The antibody Fv covered a surface of Acidianus ubiquitin made of several β-strands, their adjoining loops and a stretch of helix, with exposed hydrophobic side chains set among polar groups. All structures and binding effects described here were predicted by computation, and none was measured in an experiment.

Target sequence: MTKVILLGPLSQTFGFKEKEIQANTLFDIINAVDSGKHILIDGEKIRSGFIILIDGIDSRLYSNANIKQDSVISIIPVNHGG

Starting Fv: VH: EVQLVESGGGLVQPGGSLRLSCAASGFYTDYIVLHWVRQAPGKGLEWVASISIRDGSTSYADSVKGRFTISADTSKNTAYLQMNSLRAEDTAVYYCARSLVGGPYPPSPFQYWGQGTLVTVSS VL: DIQMTQSPSSLSASVGDRVTITCRASQSIGNYLAWYQQKPGKAPKLLIYSKDNLMSGVPSRFSGSRSGTDFTLTISSLQPEDFATYYCQQAPGKSKTLTFGQGTKVEIK

A model of the two together, with the target as the first chain:
């Protein structure tokens, strides 16, 4: 089970701070958290406006190939988009 | 992408002061920790100071406490290192670096680095 | 404060050799150790975090491991582009101070 941590206002938006998710890819993990609300997911893609960390590393610097069962995923809202 | 650009290095006499800047481009979030790391000529890396953007907390290496002050201006996406009472042993290339805080754990390793600015403290 | 003792200070090796660099923490830091590569005139580059996780684009010949407070960086088959100085760093624990090892210069002979 991968742990997902919601930071800033996201925890109030979704009603939890942490949740364990059983999924194999970053997209499937984020999609499970999103639960059809279309806050994190837009169609087949994760929305911009968030930083997603895999074990503390920005997912854009990490290949996504090795999300481990004990990994921690953190979702951070961006104050200013790049 | 994220880019970090240091500036403000130069030659200064012992006892003098200098202010370094680290301008960042790319994304910004309150969950950034900004760091200064220095490297004296021919020597290894030495962590100098850190600032957490979210709560403003700071930390310093013992070698610089009371002389250096780290700060950030979030409206300019810029970090600063105010260096006072400079000594010859402060001569180094100063790098800024960035890490992200994603939960109850302390800051992650430094995944973004600038290219450095040289500070020379010499008579 | 946590001290990071890195060994050796330098080594020379041939292309194709297996290279091992060791970093010892003075106290337990869990798995929270990072490895950086620095080439002359360049900023350090993060290679490995949390003891054994490779950053994107890092060749699979690099690996990390832990035994207690001893951490190891291994290059299984040294390549010409691998000569550089390598640093370990205590990644975050409860302490706000962050410490690098003194570095290991790898020279290709």
């Amino acid at each position: 089970m991968t742990k997902v941590i919601l930071l800033g206002p996201l925890s109030q938006t979704f009603g939890f701070k942490e949740k364990e998710i059983q999924a194999n890819t970053l997209f499937d993990i984020i999609n499970a958290v999103d639960s059809g609300k279309h806050i994190l997911i837009d169609g087949e893609k994760i929305r911009s406006g968030f930083i997603i960390l895999i074990d503390g590393i920005d997912s854009r610097l990490y290949s996504n190939a090795n999300i481990k069962q004990d990994s921690v995923i953190s979702i951070i809202p961006v104050n200013h988009g790049g | 992408e994220v880019q970090l650009v240091e500036s403000g290095g130069g030659l200064v006499q012992p006892g003098g002061s200098l202010r370094l800047s680290c301008a960042a481009s790319g994304f910004y979030t309150d969950y950034i920790v900004l760091h200064w790391v220095r490297q004296a000529p021919g020597k290894g890396l030495e962590w100098v100071a850190s600032i957490s953007i979210r709560d403003g907390s700071t930390s310093y290496a013992d070698s610089v406490k009371g002389r250096f002050t780290i700060s950030a201006d979030t409206s300019k996406n810029t970090a600063y290192l105010q260096m006072n009472s400079l000594r010859a042993e402060d001569t180094a290339v100063y790098y800024c670096a960035r890490s992200l805080v994603g939960g109850p754990y302390p800051p992650s390793p430094f995944q973004y680095w600038g290219q450095g600015t040289l500070v020379t403290v010499s008579s | 404060d946590i001290q990071m003792t890195q060994s050796p200070s330098s080594l020379s090796a041939s292309v194709g050799d297996r290279v091992t660099i060791t970093c010892r923490a003075s106290q337990s830091i869990g798995n929270y150790l990072a490895w950086y590569q620095q080439k002359p005139g360049k900023a350090p580059k993060l290679l490995i975090y949390s003891k054994d996780n490779l950053m994107s684009g890092v060749p699979s010949r690099f690996s990390g491991s832990r035994s207690g407070t001893d951490f190891t960086l291994t290059i299984s088959s040294l390549q010409p582009e691998d000569f550089a100085t390598y640093y370990c760093q205590q990644a975050p624990g409860k302490s706000k101070t962050l410490t690098f090892g003194q570095g290991t210069k790898v020279e290709i002979k």

Residues were numbered sequentially along each chain, and antibody residues are labelled heavy or light. Initially, CDR-H1 lay against target L7, I51 and I76, while CDR-H3 reached from target L53 and S74 to I57 and L61. CDR-L2 and the neighbouring framework met target I57, L61 and Y62. Each mutant was made from, and compared with, the best design so far, called the baseline.

## Heavy Y112L + light Y49R

Heavy Y112L + light Y49R had weaker predicted binding than the starting design. Heavy Y112, in CDR-H3, had hydrogen-bonded to target D58 and rested on L61. Light Y49, a framework residue, had lain against target D55, I57 and Y62, hydrogen-bonding to the last. The mutant could not be placed reliably, so its contacts were unknown, although a charged arginine may have suited the hydrophobic I57 poorly.

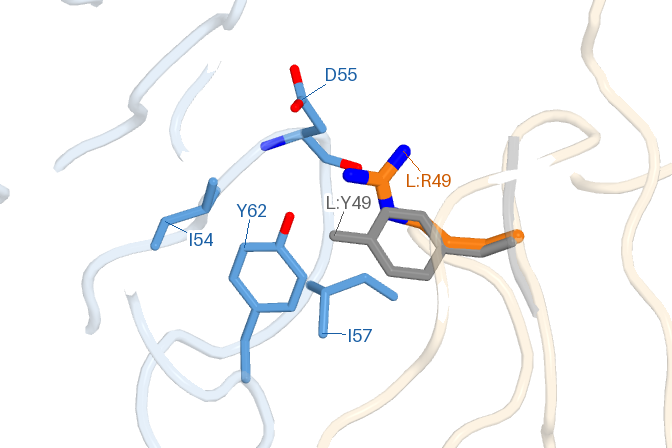
Light Y49R, overlaid on the earlier pose, near target D55, I57 and Y62, with the old side chain gray, the new one orange and target residues blue. Throughout, dashed lines are the polar contacts of just the one model drawn; the discussion ignores those that don't recur across predictions.

## Heavy T29S + G102F

Predicted affinity fell sharply with heavy T29S + G102F. In CDR-H1, heavy T29 had touched target I76 and hydrogen-bonded to the P77 backbone, while the backbone of heavy G102, in CDR-H3, had bonded to target S74. No dependable pose emerged. Losing the threonine methyl or crowding the target strand with a phenyl ring could each have contributed.

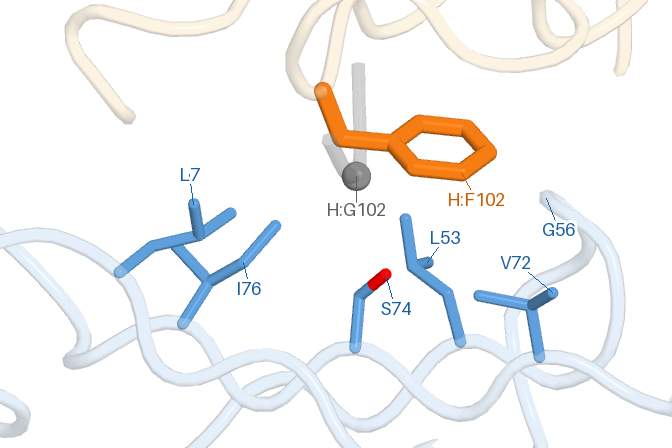
Heavy G102F with target L7, L53, S74 and I76.

## Heavy Y31F + P109H

Heavy Y31F + P109H also weakened predicted binding. Heavy Y31 had rested on target L7 and I76 and hydrogen-bonded to the G8 backbone, and heavy P109 had lain against target I57. Phenylalanine lacks the tyrosine hydroxyl, and histidine is more polar and flexible than proline, but the pose was too uncertain to tell which mattered.

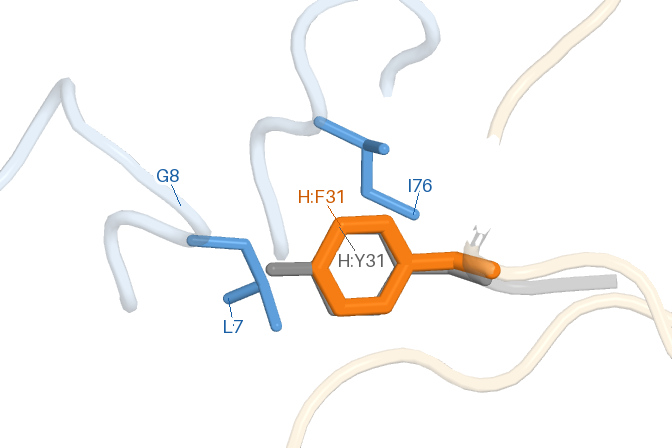
Heavy Y31F beside target L7, G8 and I76.

## Heavy Y28E + S108V

With heavy Y28E + S108V, predicted affinity was essentially unchanged. Heavy E28 kept the backbone-to-backbone hydrogen bond with target N79 and traded contact with H80 for I51. Heavy V108 lost the serine's packing and hydrogen bond at target G56. Neither original side chain appeared essential, although opposing effects could have cancelled.

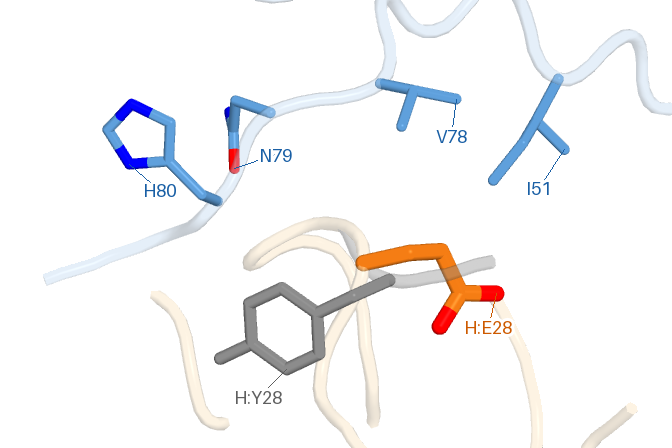
Heavy Y28E near target I51, N79 and H80.

## Light Y49F + L54G

Light Y49F + L54G gave stronger predicted binding and became the baseline. Light F49 stayed against target I57 but gave up the tyrosine's contacts with D55 and Y62. In CDR-L2, light L54 had only grazed target Y62, whereas the glycine hydrogen-bonded through its backbone to target S63. Glycine's conformational freedom may have let the loop approach more closely, though neither mutation was tested alone. Heavy P106 also came to rest on target D55 and V72.

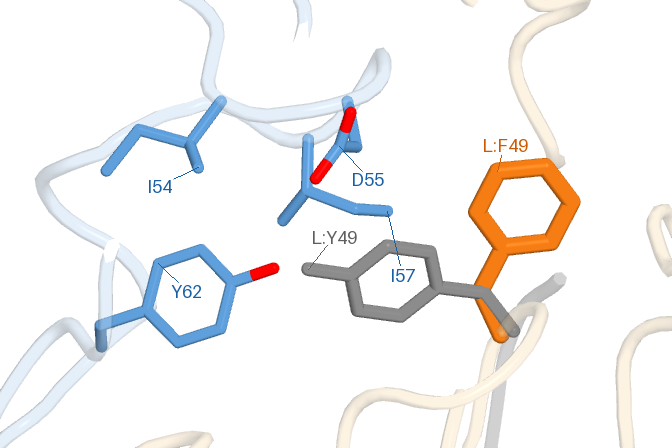
Light Y49F beside target D55, I57 and Y62.

## Heavy T29N + G102D

Predicted binding was much weaker for heavy T29N + G102D. Heavy N29 still touched target I76 but lost the hydrogen bond to P77, and heavy D102 lost the bond to target S74 without finding another stable contact. A carboxylate may have been costly near these hydrophobic strands. New packing of heavy Y105 on target I5 and L7 did not compensate.

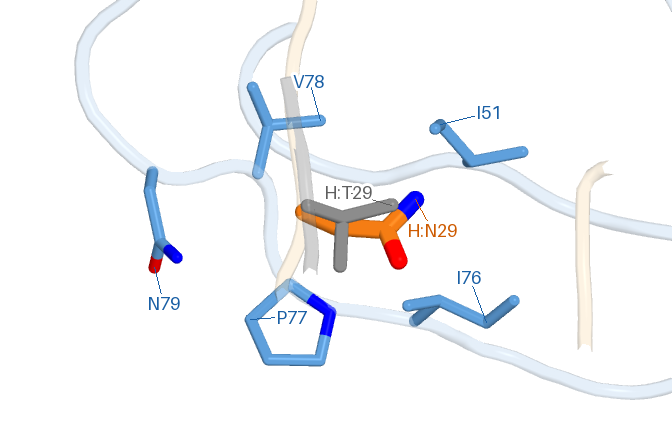
Heavy T29N with target I51, I76 and P77.

## Light D52Y + S56R

Light D52Y + S56R left predicted affinity about level with the baseline. Light Y52 exchanged the aspartate's hydrogen bond to target Y62 for one to D55, and lay against D55 and K68. Light R56 kept the backbone pairing with target L61, replaced the serine's bond to the S63 backbone with one to R60, and touched Y62 and S63. The larger side chains thus added contact without evident benefit.

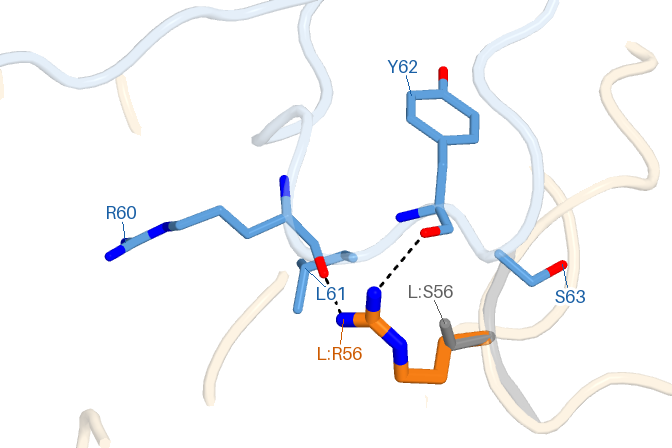
Light S56R alongside target R60, L61, Y62 and S63.

## Heavy P106V

The single mutation heavy P106V raised predicted affinity and was carried forward. The CDR-H3 proline had packed against target D55 and V72, yet valine only brushed these residues and I5, G56 and S74. Heavy Y31 gained contact with target G8, while heavy Y28 lost H80. These contacts did not readily explain the gain; releasing proline's backbone constraint may have let the loop settle better.

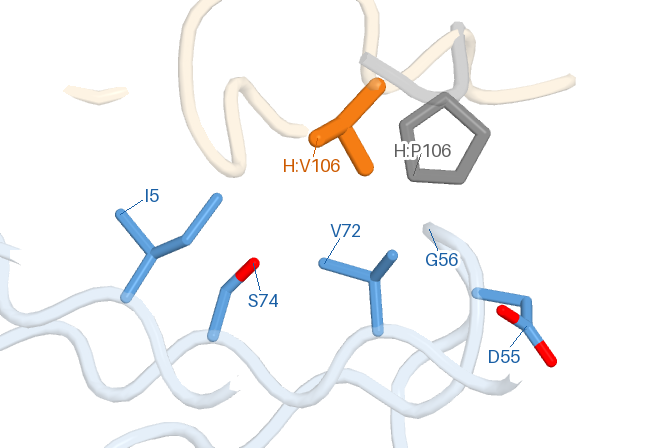
Heavy P106V facing target I5, D55, G56, V72 and S74.

## Heavy Y28R

Heavy Y28R made no appreciable difference to predicted binding. Arginine lost the tyrosine's packing on target N79 but preserved the backbone hydrogen bond to it. Since glutamate had done likewise for that bond, the position seemed to contribute mainly through its backbone, tolerating either charge.

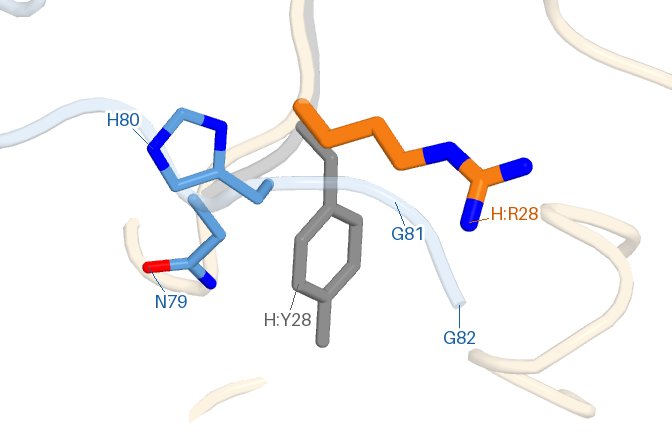
Heavy Y28R near target N79 and H80.

## Heavy Y112N + light N53F

Predicted affinity held roughly steady with heavy Y112N + light N53F. Heavy N112 lost the tyrosine's contacts with target D58 and L61, and several CDR-H1 contacts also disappeared. Light F53 packed against target Y62 and K68, where the asparagine had made no lasting contact. Either this packing offset the losses or heavy Y112 contributed less than its contacts suggested.

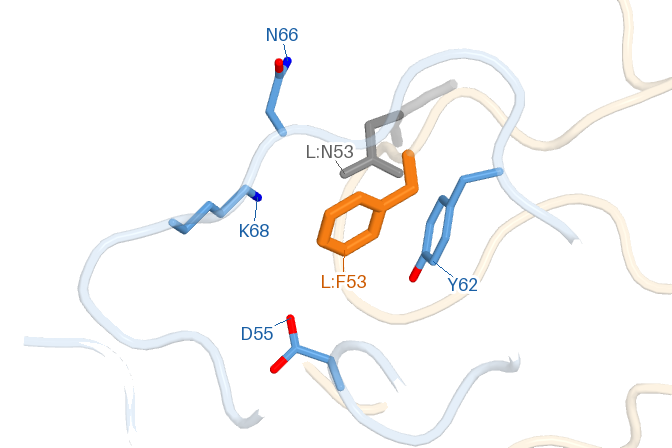
Light N53F beside target Y62 and K68.

## Heavy Y31P

On its own, heavy Y31P lowered predicted affinity greatly. Proline retained contact with target I76 but lost the packing on L7 and G8 and the hydrogen bond to the G8 backbone. The tyrosine's ring and hydroxyl apparently suited this hydrophobic patch with its exposed backbone, although proline might also have distorted CDR-H1.

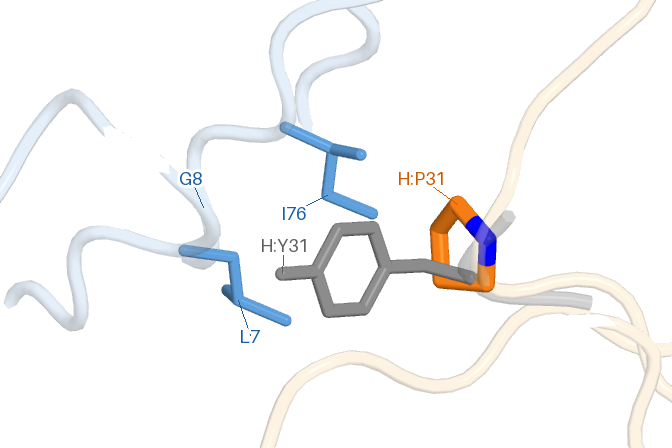
Heavy Y31P with target L7, G8 and I76.

## Light N53S + M55L

Light N53S + M55L strengthened predicted binding and replaced the baseline. Light S53 made only glancing contact with target Y62, and light L55 rested on target L61 and Y62 just as methionine had. With contacts so similar, the cause remained unclear. The less flexible leucine may have fitted this hydrophobic pair at lower entropic cost, or the smaller serine may have eased the loop's approach.

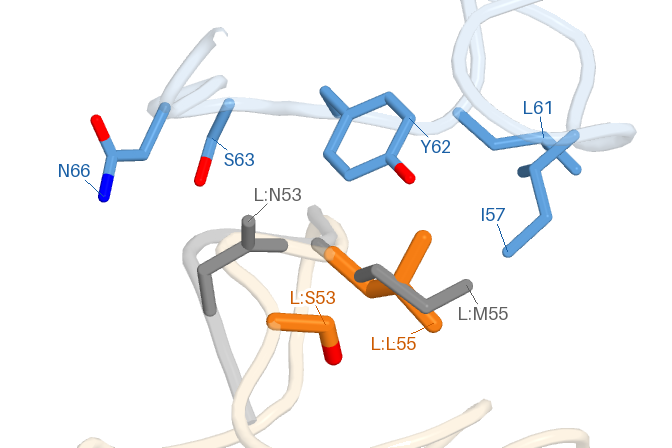
Light N53S and M55L near target I57, L61 and Y62.

## Heavy G102N + light S56D

A large drop in predicted affinity followed heavy G102N + light S56D. Heavy N102 kept the backbone bond to target S74 and added packing on L53. Light D56 remained paired with the target L61 backbone and bonded to S63, but lost the serine's additional bonds to the backbones of both. Light G54 also lost hydrogen bonds to target S63 and N64. Disturbance of CDR-L2 and strain from replacing the heavy-chain glycine were both plausible causes.

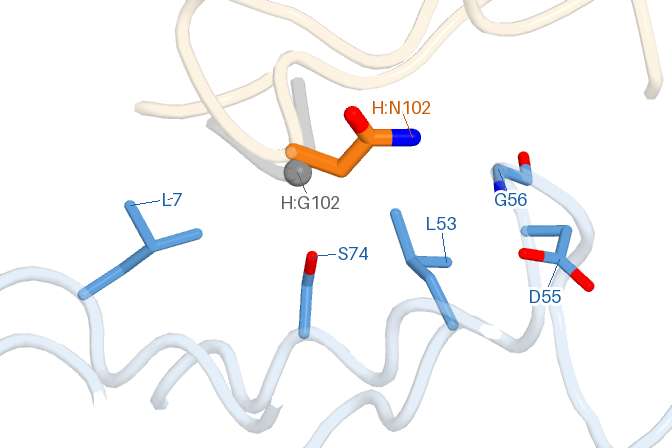
Heavy G102N beside target L53 and S74.

## Heavy G103F + light S56F

Heavy G103F + light S56F bound far more weakly in the prediction. Heavy G103 had skimmed target L7, and phenylalanine added only a faint contact with I5. Light F56 kept the backbone pairing with target L61 and touched S63, but lost the serine's other hydrogen bonds. Because arginine had been tolerated there in an earlier baseline, bulk at light 56 was an incomplete explanation, and CDR-H3 may have needed its glycine.

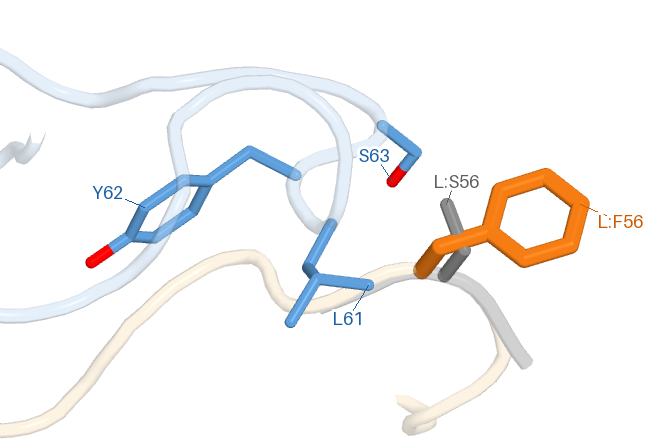
Light S56F alongside target L61, Y62 and S63.

## Heavy P109R + Y112F

For heavy P109R + Y112F, predicted binding was much weaker. Heavy R109 still touched target I57, and heavy F112 kept L61 but lost the packing and hydrogen bond with D58. Heavy S108 also came away from target G56. Since the D58 bond had been lost earlier without net cost, the proline's replacement was the likelier cause, perhaps through a change in loop shape.

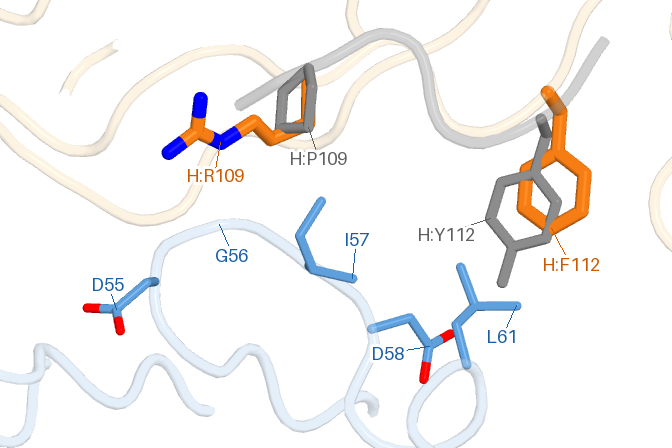
Heavy P109R and Y112F near target G56, I57, D58 and L61.

## The resulting design

The best design carried heavy P106V and light Y49F + N53S + L54G + M55L. Its interface was modelled with confidence, and its predicted affinity was much higher than that of the starting Fv.

Final Fv: VH: EVQLVESGGGLVQPGGSLRLSCAASGFYTDYIVLHWVRQAPGKGLEWVASISIRDGSTSYADSVKGRFTISADTSKNTAYLQMNSLRAEDTAVYYCARSLVGGPYVPSPFQYWGQGTLVTVSS VL: DIQMTQSPSSLSASVGDRVTITCRASQSIGNYLAWYQQKPGKAPKLLIFSKDSGLSGVPSRFSGSRSGTDFTLTISSLQPEDFATYYCQQAPGKSKTLTFGQGTKVEIK

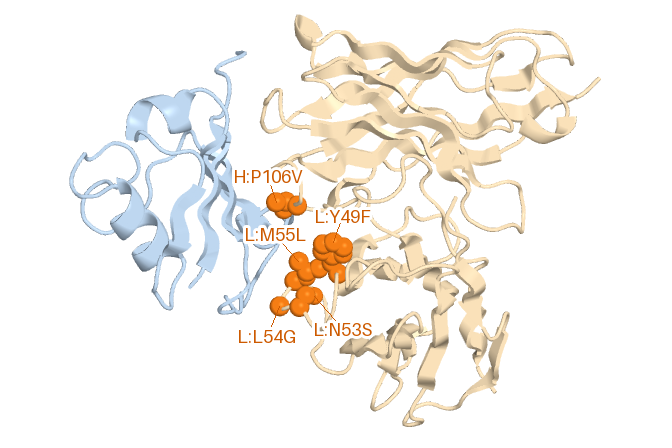
The final complex, with the target pale blue, the Fv pale orange and side chains differing from the start as orange spheres.

The predictions favored modest hydrophobic side chains and close backbone hydrogen bonding on this target. Over the strands, they favored tyrosine at heavy 31 against target L7, G8 and I76, and valine over proline at heavy 106, the two preferences shown by single mutations. Heavy T29, against target I51, I76 and P77, and heavy G102, bonded to S74, were best retained, though only paired mutations tested them.

Around target I57, L61 and Y62, the favored combination was proline at heavy 109, phenylalanine at light 49 and leucine at light 55. Small residues accompanied these, with serine at light 53, and light G54 and S56 hydrogen-bonding along target L61, S63 and N64. Heavy Q111, bonded to the backbones of target G56 and D58, was never varied, while heavy 28 accepted varied side chains.

The changes to avoid were proline at heavy 31 and, less certainly, any side chain at heavy 102 or 103, replacement of heavy P109, arginine at light 49, and aspartate or phenylalanine at light 56. Larger side chains that merely added contacts brought no net gain in predicted affinity.